A tryptophan, set in a strand near phenylalanines and many acidic side chains, was the landmark of this binding site. The target was a Regulator of ribonuclease activity B domain-containing protein from Caryophanon, possibly just one domain of it, and the binder was a nanobody. All structures and binding effects here came from computation rather than experiment.

Target sequence: MTTFPQDEDGLVLQELADEGVDFNVLHDIDFFVGAPSEKAANDIKAAIEEADFSAEVAFDEEVNDWTVFVYVSAHLDYDILKEIQETLDALAKPYDGFSDGWAVLLPEQE

Starting nanobody: EVQLVESGGGVVQPGGSLRLSCVASRIVAILAYMAWYRQTPGNQRDWLATIRRNQPEKYADSVKGRFTVSRDNAKNTVYLQMNSLRPEDTALYYCRDPFYDYWGQGTLVTVSS

Modelled complex:
């Protein structure tokens, strides 16, 4: 039984464990990076891609926000998730961007 | 894929309170960025509040001070606490995931005596 830290990331990992998610396989994990403008978002995307991550820029008219989506195949491991978030935050900071969490989209249950 | 489900709507008297919930049905994911909207018949939907993991919560002027958005990551649930409700708050309330542009089906709030 895996025990996680009691921060936001750890609580979500505990919920995934409680739902029976297999932590021994790779998962497609989306990471989110907020950007203050279109130019910042595009500069952040370029920096992220130079660091060998896959990324896309999106604009949402309903909340009027720019987001860079970063697609990673990785294990659902607390230290890995923290390291990726820290790396993305560092890449975004020169452009006033910020790491904004992550999500995993689970397959439909059969 | 991700299905959002609102709950907690109902009938309440003016001055009352309700707490709405938004959950991702059948899929466990972090709800890092969520927004609440409402819609009355014949009108466009109105943005009410936004919660984002590493940013201050934001509120429309019409609800600021009365509504509070919050998140419980252990339950993968976002809440909208609605206090000091008024008849003009009667509407269908939606949660939305701005990252993926998923909308829930809505939960009805009716404020009347």
């Amino acid at each position: 039984m895996t025990t996680f830290p009691q921060d936001e990331d750890g609580l979500v990992l505990q919920e995934l464990a409680d739902e029976g998610v297999d932590f021994n396989v790779l998962h497609d994990i989306d990471f989110f990076v907020g950007a203050p403008s279109e130019k910042a978002a595009n500069d952040i995307k370029a920096a992220i891609e130079e660091a060998d991550f896959s990324a896309e820029v999106a604009f949402d008219e309903e909340v009027n926000d720019w987001t860079v989506f970063v697609y990673v195949s990785a294990h659902l491991d607390y230290d890995i998730l923290k390291e990726i978030q820290e790396t993305l935050d560092a890449l975004a900071k020169p452009y006033d961007g910020f790491s904004d969490g992550w999500a995993v989209l689970l397959p439909e249950q059969e | 894929e991700v299905q959002l489900v609102e709950s907690g709507g109902g009938v309440v008297q003016p001055g009352g309170s309700l707490r709405l919930s938004c959950v991702a049905s059948r899929i466990v994911a972090i709800l890092a960025y969520m927004a609440w909207y409402r819609q009355t018949p014949g009108n466009q939907r109105d943005w009410l509040a936004t919660i984002r993991r590493n940013q201050p919560e934001k509120y429309a002027d019409s609800v600021k001070g009365r509504f509070t958005v919050s998140r419980d990551n252990a339950k993968n649930t976002v809440y909208l606490q609605m206090n000091s409700l008024r008849p003009e708050d009667t509407a269908l309330y939606y949660c939305r995931d701005p990252f993926y542009d998923y909308w829930g089906q809505g939960t009805l709030v009716t404020v009347s005596s």

Numbering runs sequentially along each chain, not by an antibody scheme. Every swap was in the nanobody, and each variant was built on and compared with the best design so far, initially the starting one.

The first variant, Ile27Phe, Tyr33Phe and Tyr100Phe, was predicted to impair binding. Losing their hydroxyls cost position 33 in CDR1 its hydrogen bond to target Asp65, and position 100 in CDR3 its bond to target Asp30. Both rings still packed, so the missing bonds were plausible culprits.

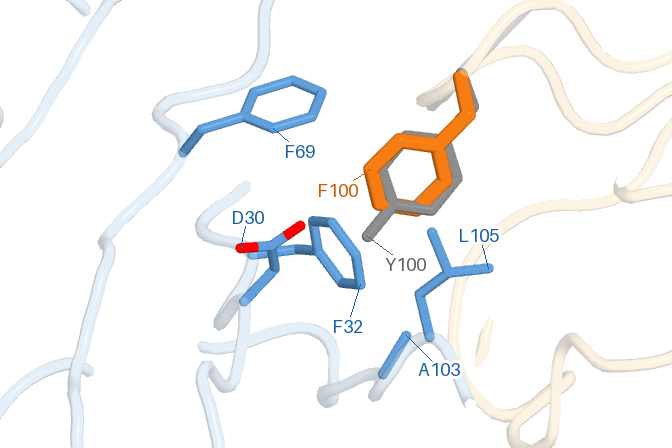
Tyr100Phe near target Asp30 and Phe32, with the old side chain gray, the new one orange and target residues blue. Throughout, dashed lines are the polar contacts of just the one model drawn; the discussion ignores those that don't recur across predictions.

Val28Met, Ala35Met and Arg52Ile were expected to hurt badly, and the complex could not be modelled reliably. Arg52, in CDR2, had formed salt bridges with target Asp65 and Asp100, which isoleucine cannot do, though the methionines may also have contributed.

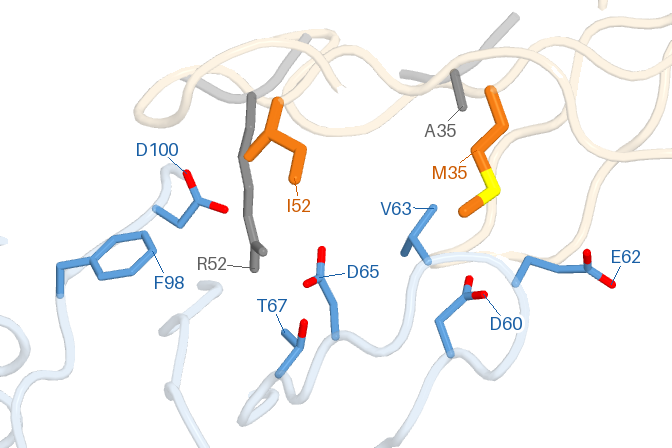
Arg52Ile and Ala35Met near target Val63, Asp65 and Asp100.

Arg53Asn, Arg96His and Phe99Leu were predicted to be harmless but no help. Nanobody position 53 lost salt bridges to target Glu8 and Asp9, and position 96 lost one to Asp60, suggesting these were dispensable or offset by new CDR1 contacts. Leucine preserved the phenylalanine's packing against target Phe32, Thr67 and Phe69.

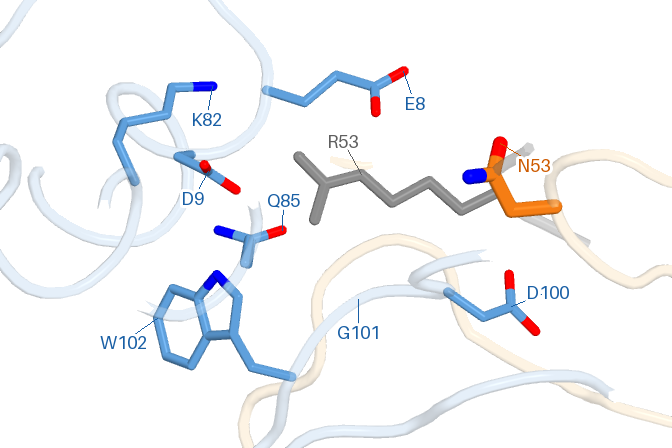
Arg53Asn near target Glu8 and Asp9.

Combining Arg52His, Phe99Leu and Tyr100Phe was predicted to diminish binding. Leucine again held its contacts, but histidine replaced the arginine's salt bridges with only a hydrogen bond to target Asp100. The bond to target Asp30 also vanished, so either loss could have mattered.

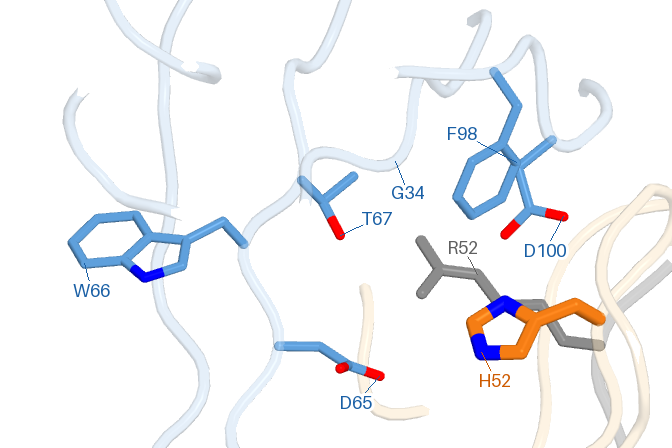
Arg52His near target Asp65, Thr67 and Asp100.

Ala32Ser, Arg96Lys and Phe99Glu were predicted to be harmful. Serine bonded to the backbone of target Asp100, and lysine paired with Glu62 instead of Asp60. Glutamate, however, put a negative charge on an aromatic patch close to target Asp100, probably a poor fit.

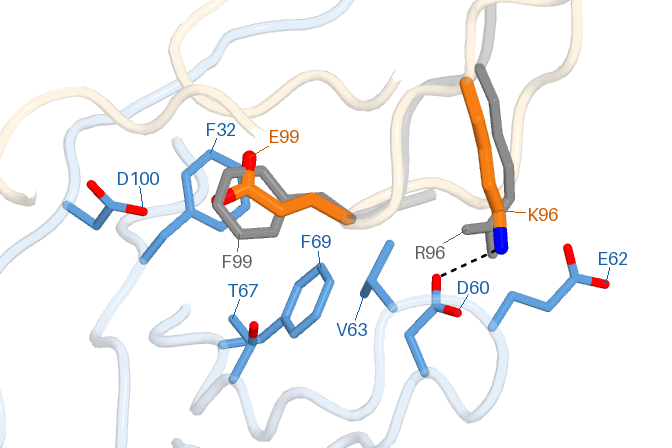
Phe99Glu and Arg96Lys near target Phe32, Glu62, Phe69 and Asp100.

Phe99Arg with Tyr100Phe was expected to hurt. Arginine lay against target Phe32 and Phe69 but lost Thr67 and found no salt bridge, while position 100 again gave up its bond to target Asp30.

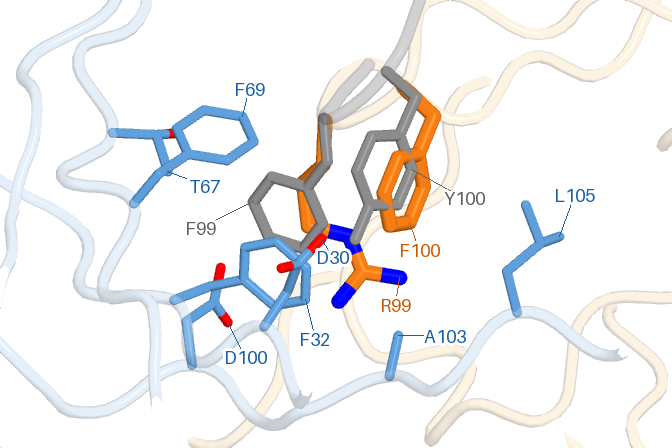
Tyr100Phe and Phe99Arg near target Asp30, Phe32 and Phe69.

Predicted binding barely changed with Arg53Asn and Asn54Ile. Both new CDR2 residues rested against target Asp100, and nanobody Trp47 gained contact with target Glu62 and Val63. Once more, the salt bridges to target Glu8 and Asp9 seemed replaceable.

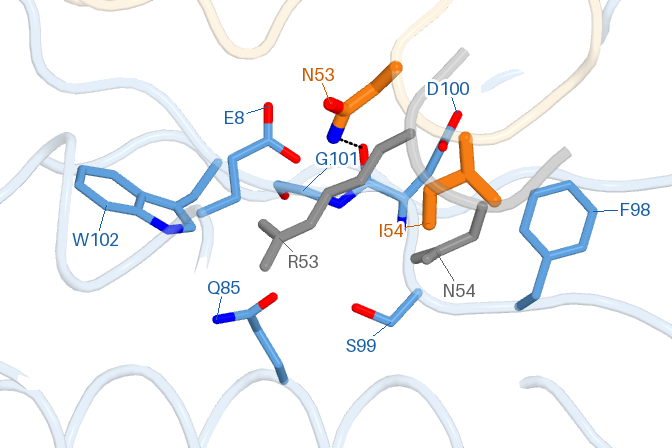
Arg53Asn and Asn54Ile near target Glu8, Phe98 and Asp100.

Arg53Ser and Phe99Ile were predicted to impair binding. Serine lost the same salt bridges that asparagine had shed without apparent cost. Suspicion therefore fell partly on isoleucine, which, unlike leucine, missed target Thr67.

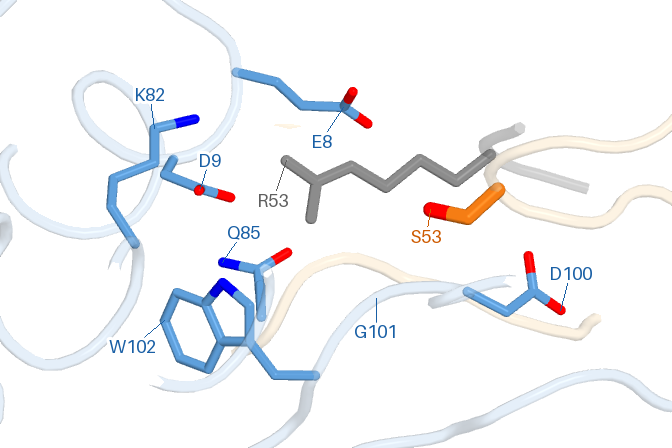
Arg53Ser near target Glu8, Asp9 and Asp100.

Ala29Val, Arg53Tyr and Pro56Arg were predicted to improve binding. Tyrosine hydrogen-bonded to target Glu8, lay against Asp100 and Gly101, and removed a positive charge from beside target Lys82. Arg56 reached target Phe98, where proline had made no lasting contact, while Val29 lost the alanine's contact with target Ala103. The CDR2 changes seemed the likelier contributors, and all three swaps were carried forward.

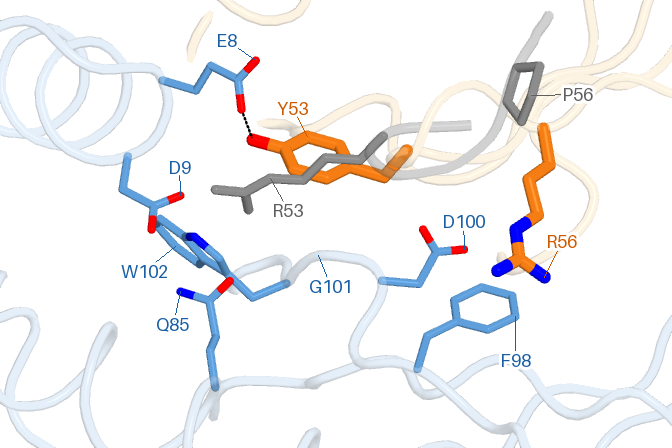
Arg53Tyr and Pro56Arg near target Glu8, Phe98, Asp100 and Gly101.

Tyr33Arg and Asn54His left predicted binding about the same. Arginine turned hydrogen bonds with target Asp60 and Asp65 into salt bridges and also reached Asp100. Histidine traded target Phe98 and Asp100 for Glu8, so gains and losses may have cancelled.

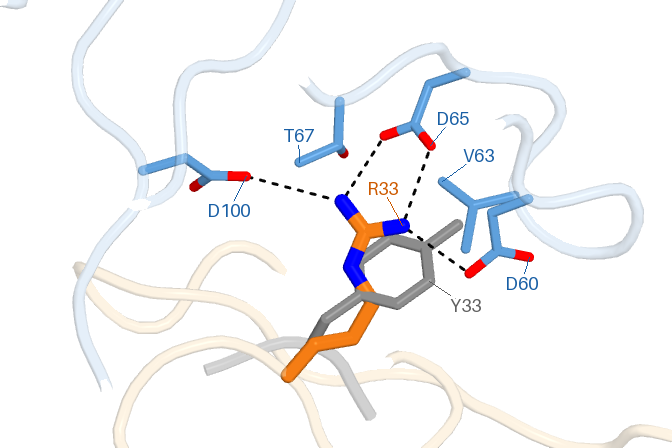
Tyr33Arg near target Asp60, Asp65 and Asp100.

Ala32Met and Pro98His were predicted to diminish binding. Methionine contacted the landmark tryptophan, target Trp102, instead of Phe32. Histidine bonded to target Asp60, but nanobody Tyr33 lost its hold there, so one contact may simply have displaced another.

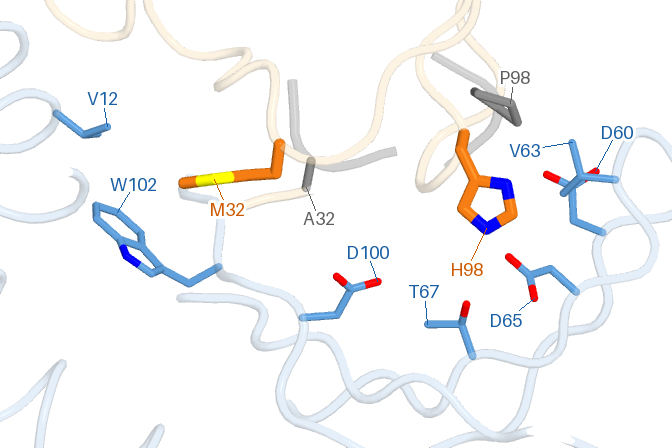
Ala32Met and Pro98His near target Asp60 and Trp102.

Tyr33Lys with Asn54Gly was expected to hurt. Lysine paired with target Asp65 but not Asp60, and glycine abandoned the asparagine's contacts with target Phe98 and Asp100. The nanobody shifted and its Arg52 lost hydrogen bonds, perhaps because glycine loosened CDR2.

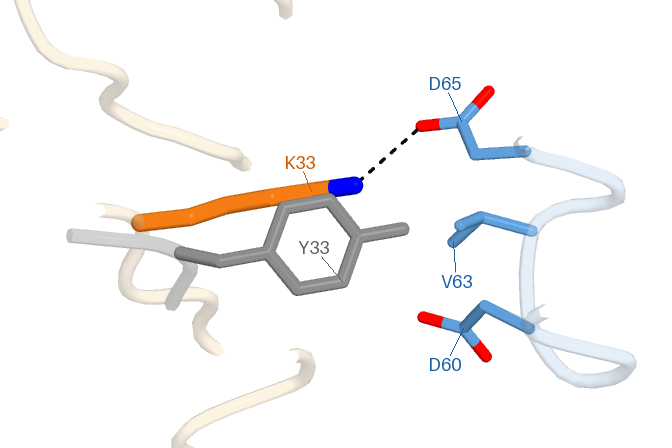
Tyr33Lys near target Asp60, Val63 and Asp65.

Ile30Gln, Arg52Asn and Phe99Ala were predicted to be harmful. Glutamine lost the packing against target Val12 and Trp102, asparagine retained only Asp100, and alanine only Phe69. With all three positions depleted, no single swap could be blamed.

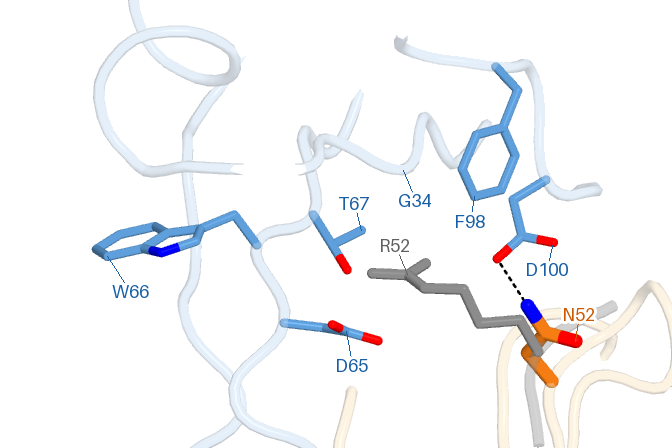
Arg52Asn near target Asp65, Thr67 and Asp100.

Arg52Lys and Tyr100Ser were predicted to impair binding. Lysine kept the salt bridges but lost the hydrogen bonds to target Thr67 and the Trp66 backbone, hinting that arginine's broad guanidinium group offered more than charge. Serine, meanwhile, lost the tyrosine's contacts altogether.

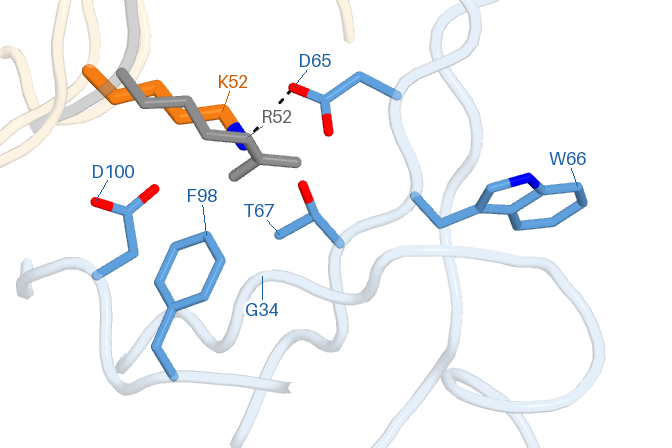
Arg52Lys near target Asp65, Trp66, Thr67 and Asp100.

Thr50Phe and Arg56Tyr were expected to hurt. Phenylalanine settled against target Val63, but tyrosine left target Phe98 and only grazed Asp65. Nanobody Arg52 also lost Phe98, and Tyr33 its bond to target Asp65, which may have outweighed the added packing.

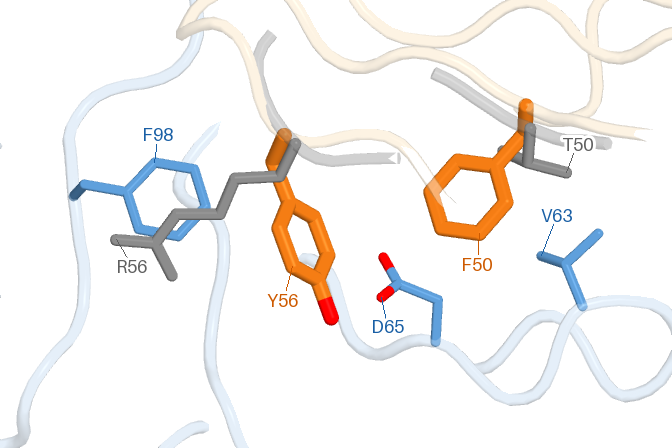
Thr50Phe and Arg56Tyr near target Val63, Asp65 and Phe98.

Ile30Arg and Ala32Asn were predicted to boost binding. Arginine's long side chain preserved packing against target Val12 and Trp102 while adding a salt bridge to Asp9. Asparagine stayed against target Phe32 and bonded to the Trp102 backbone. Both apparently added polar contacts at little cost in packing, and both joined the best design so far.

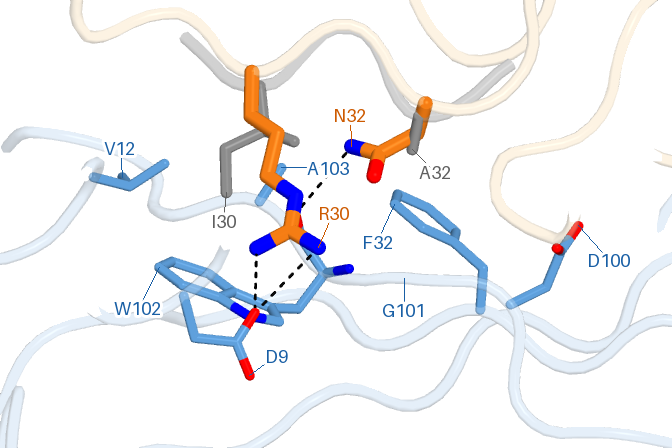
Ile30Arg and Ala32Asn near target Asp9, Val12, Phe32 and Trp102.

Arg30Pro, Arg52Lys and Tyr53Ile were predicted to diminish binding. Proline lost the salt bridge to target Asp9, lysine again lacked the arginine's hydrogen bonds, and isoleucine let go of target Glu8 and Gly101. The nanobody also shifted, further blurring each swap's share.

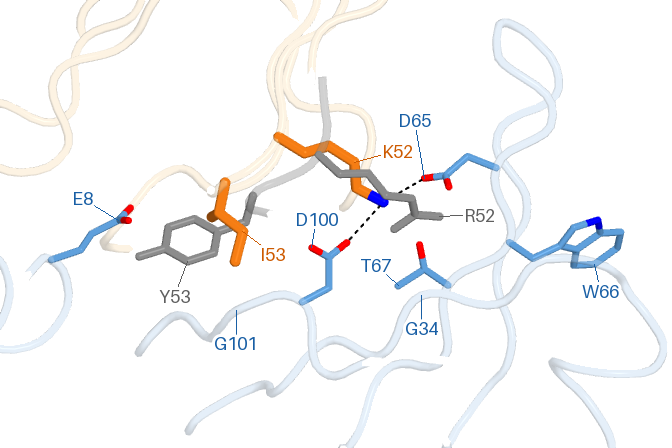
Arg52Lys and Tyr53Ile near target Glu8, Asp65, Thr67 and Asp100.

Tyr33Lys with Pro98Lys was expected to help, and both were kept. Lys33 formed salt bridges with target Asp60 and Asp65, while Lys98 paired with Asp60 and Glu62, where proline had only brushed Asp60. The charges plausibly suited this acidic cluster. Since Tyr33Lys had fared worse alongside Asn54Gly, its value seemed to depend on its companions.

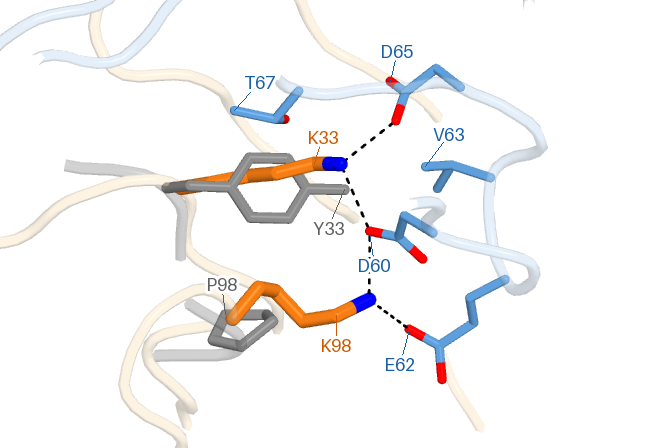
Tyr33Lys and Pro98Lys near target Asp60, Glu62 and Asp65.

That variant was the best overall, carrying Ala29Val, Ile30Arg, Ala32Asn, Tyr33Lys, Arg53Tyr, Pro56Arg and Pro98Lys. It was predicted to bind far better than the starting nanobody, with a confidently modelled interface.

Final nanobody: EVQLVESGGGVVQPGGSLRLSCVASRIVVRLNKMAWYRQTPGNQRDWLATIRYNQREKYADSVKGRFTVSRDNAKNTVYLQMNSLRPEDTALYYCRDKFYDYWGQGTLVTVSS

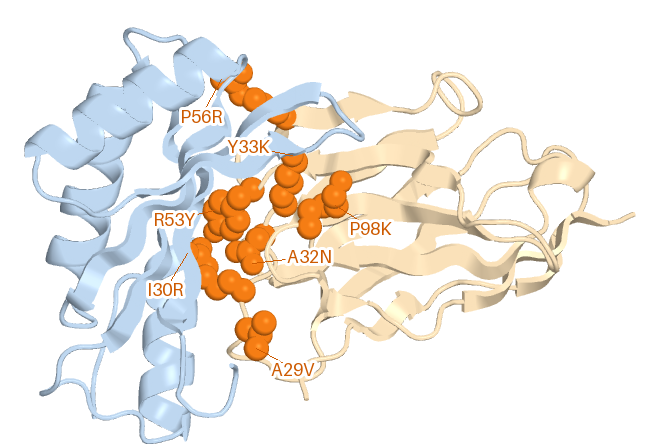
The whole final complex, with the target pale blue, the nanobody pale orange and side chains that differ from the start as orange spheres.

Although swaps were never tested singly, the predictions favored positive charges placed directly against the target's acids, supported by aromatic packing. Nanobody position 52 did best as arginine, spanning target Asp65 and Asp100 while bonding to Trp66 and Thr67. Lysines at 33 and 98 together suited target Asp60, Glu62 and Asp65, and arginine at 30 combined a salt bridge to Asp9 with packing on Val12 and Trp102. In CDR3, the predictions favored phenylalanine, or possibly leucine, at 99 against target Phe32, Thr67 and Phe69, and tyrosine at 100 to reach target Asp30. Asparagine at 32, tyrosine at 53 and arginine at 56 filled out the interface at target Phe32, Glu8 and Phe98, respectively. The predictions argued against replacing nanobody Arg52, even with lysine, removing the hydroxyl or ring of its Tyr100, or putting a charged or tiny side chain at 99.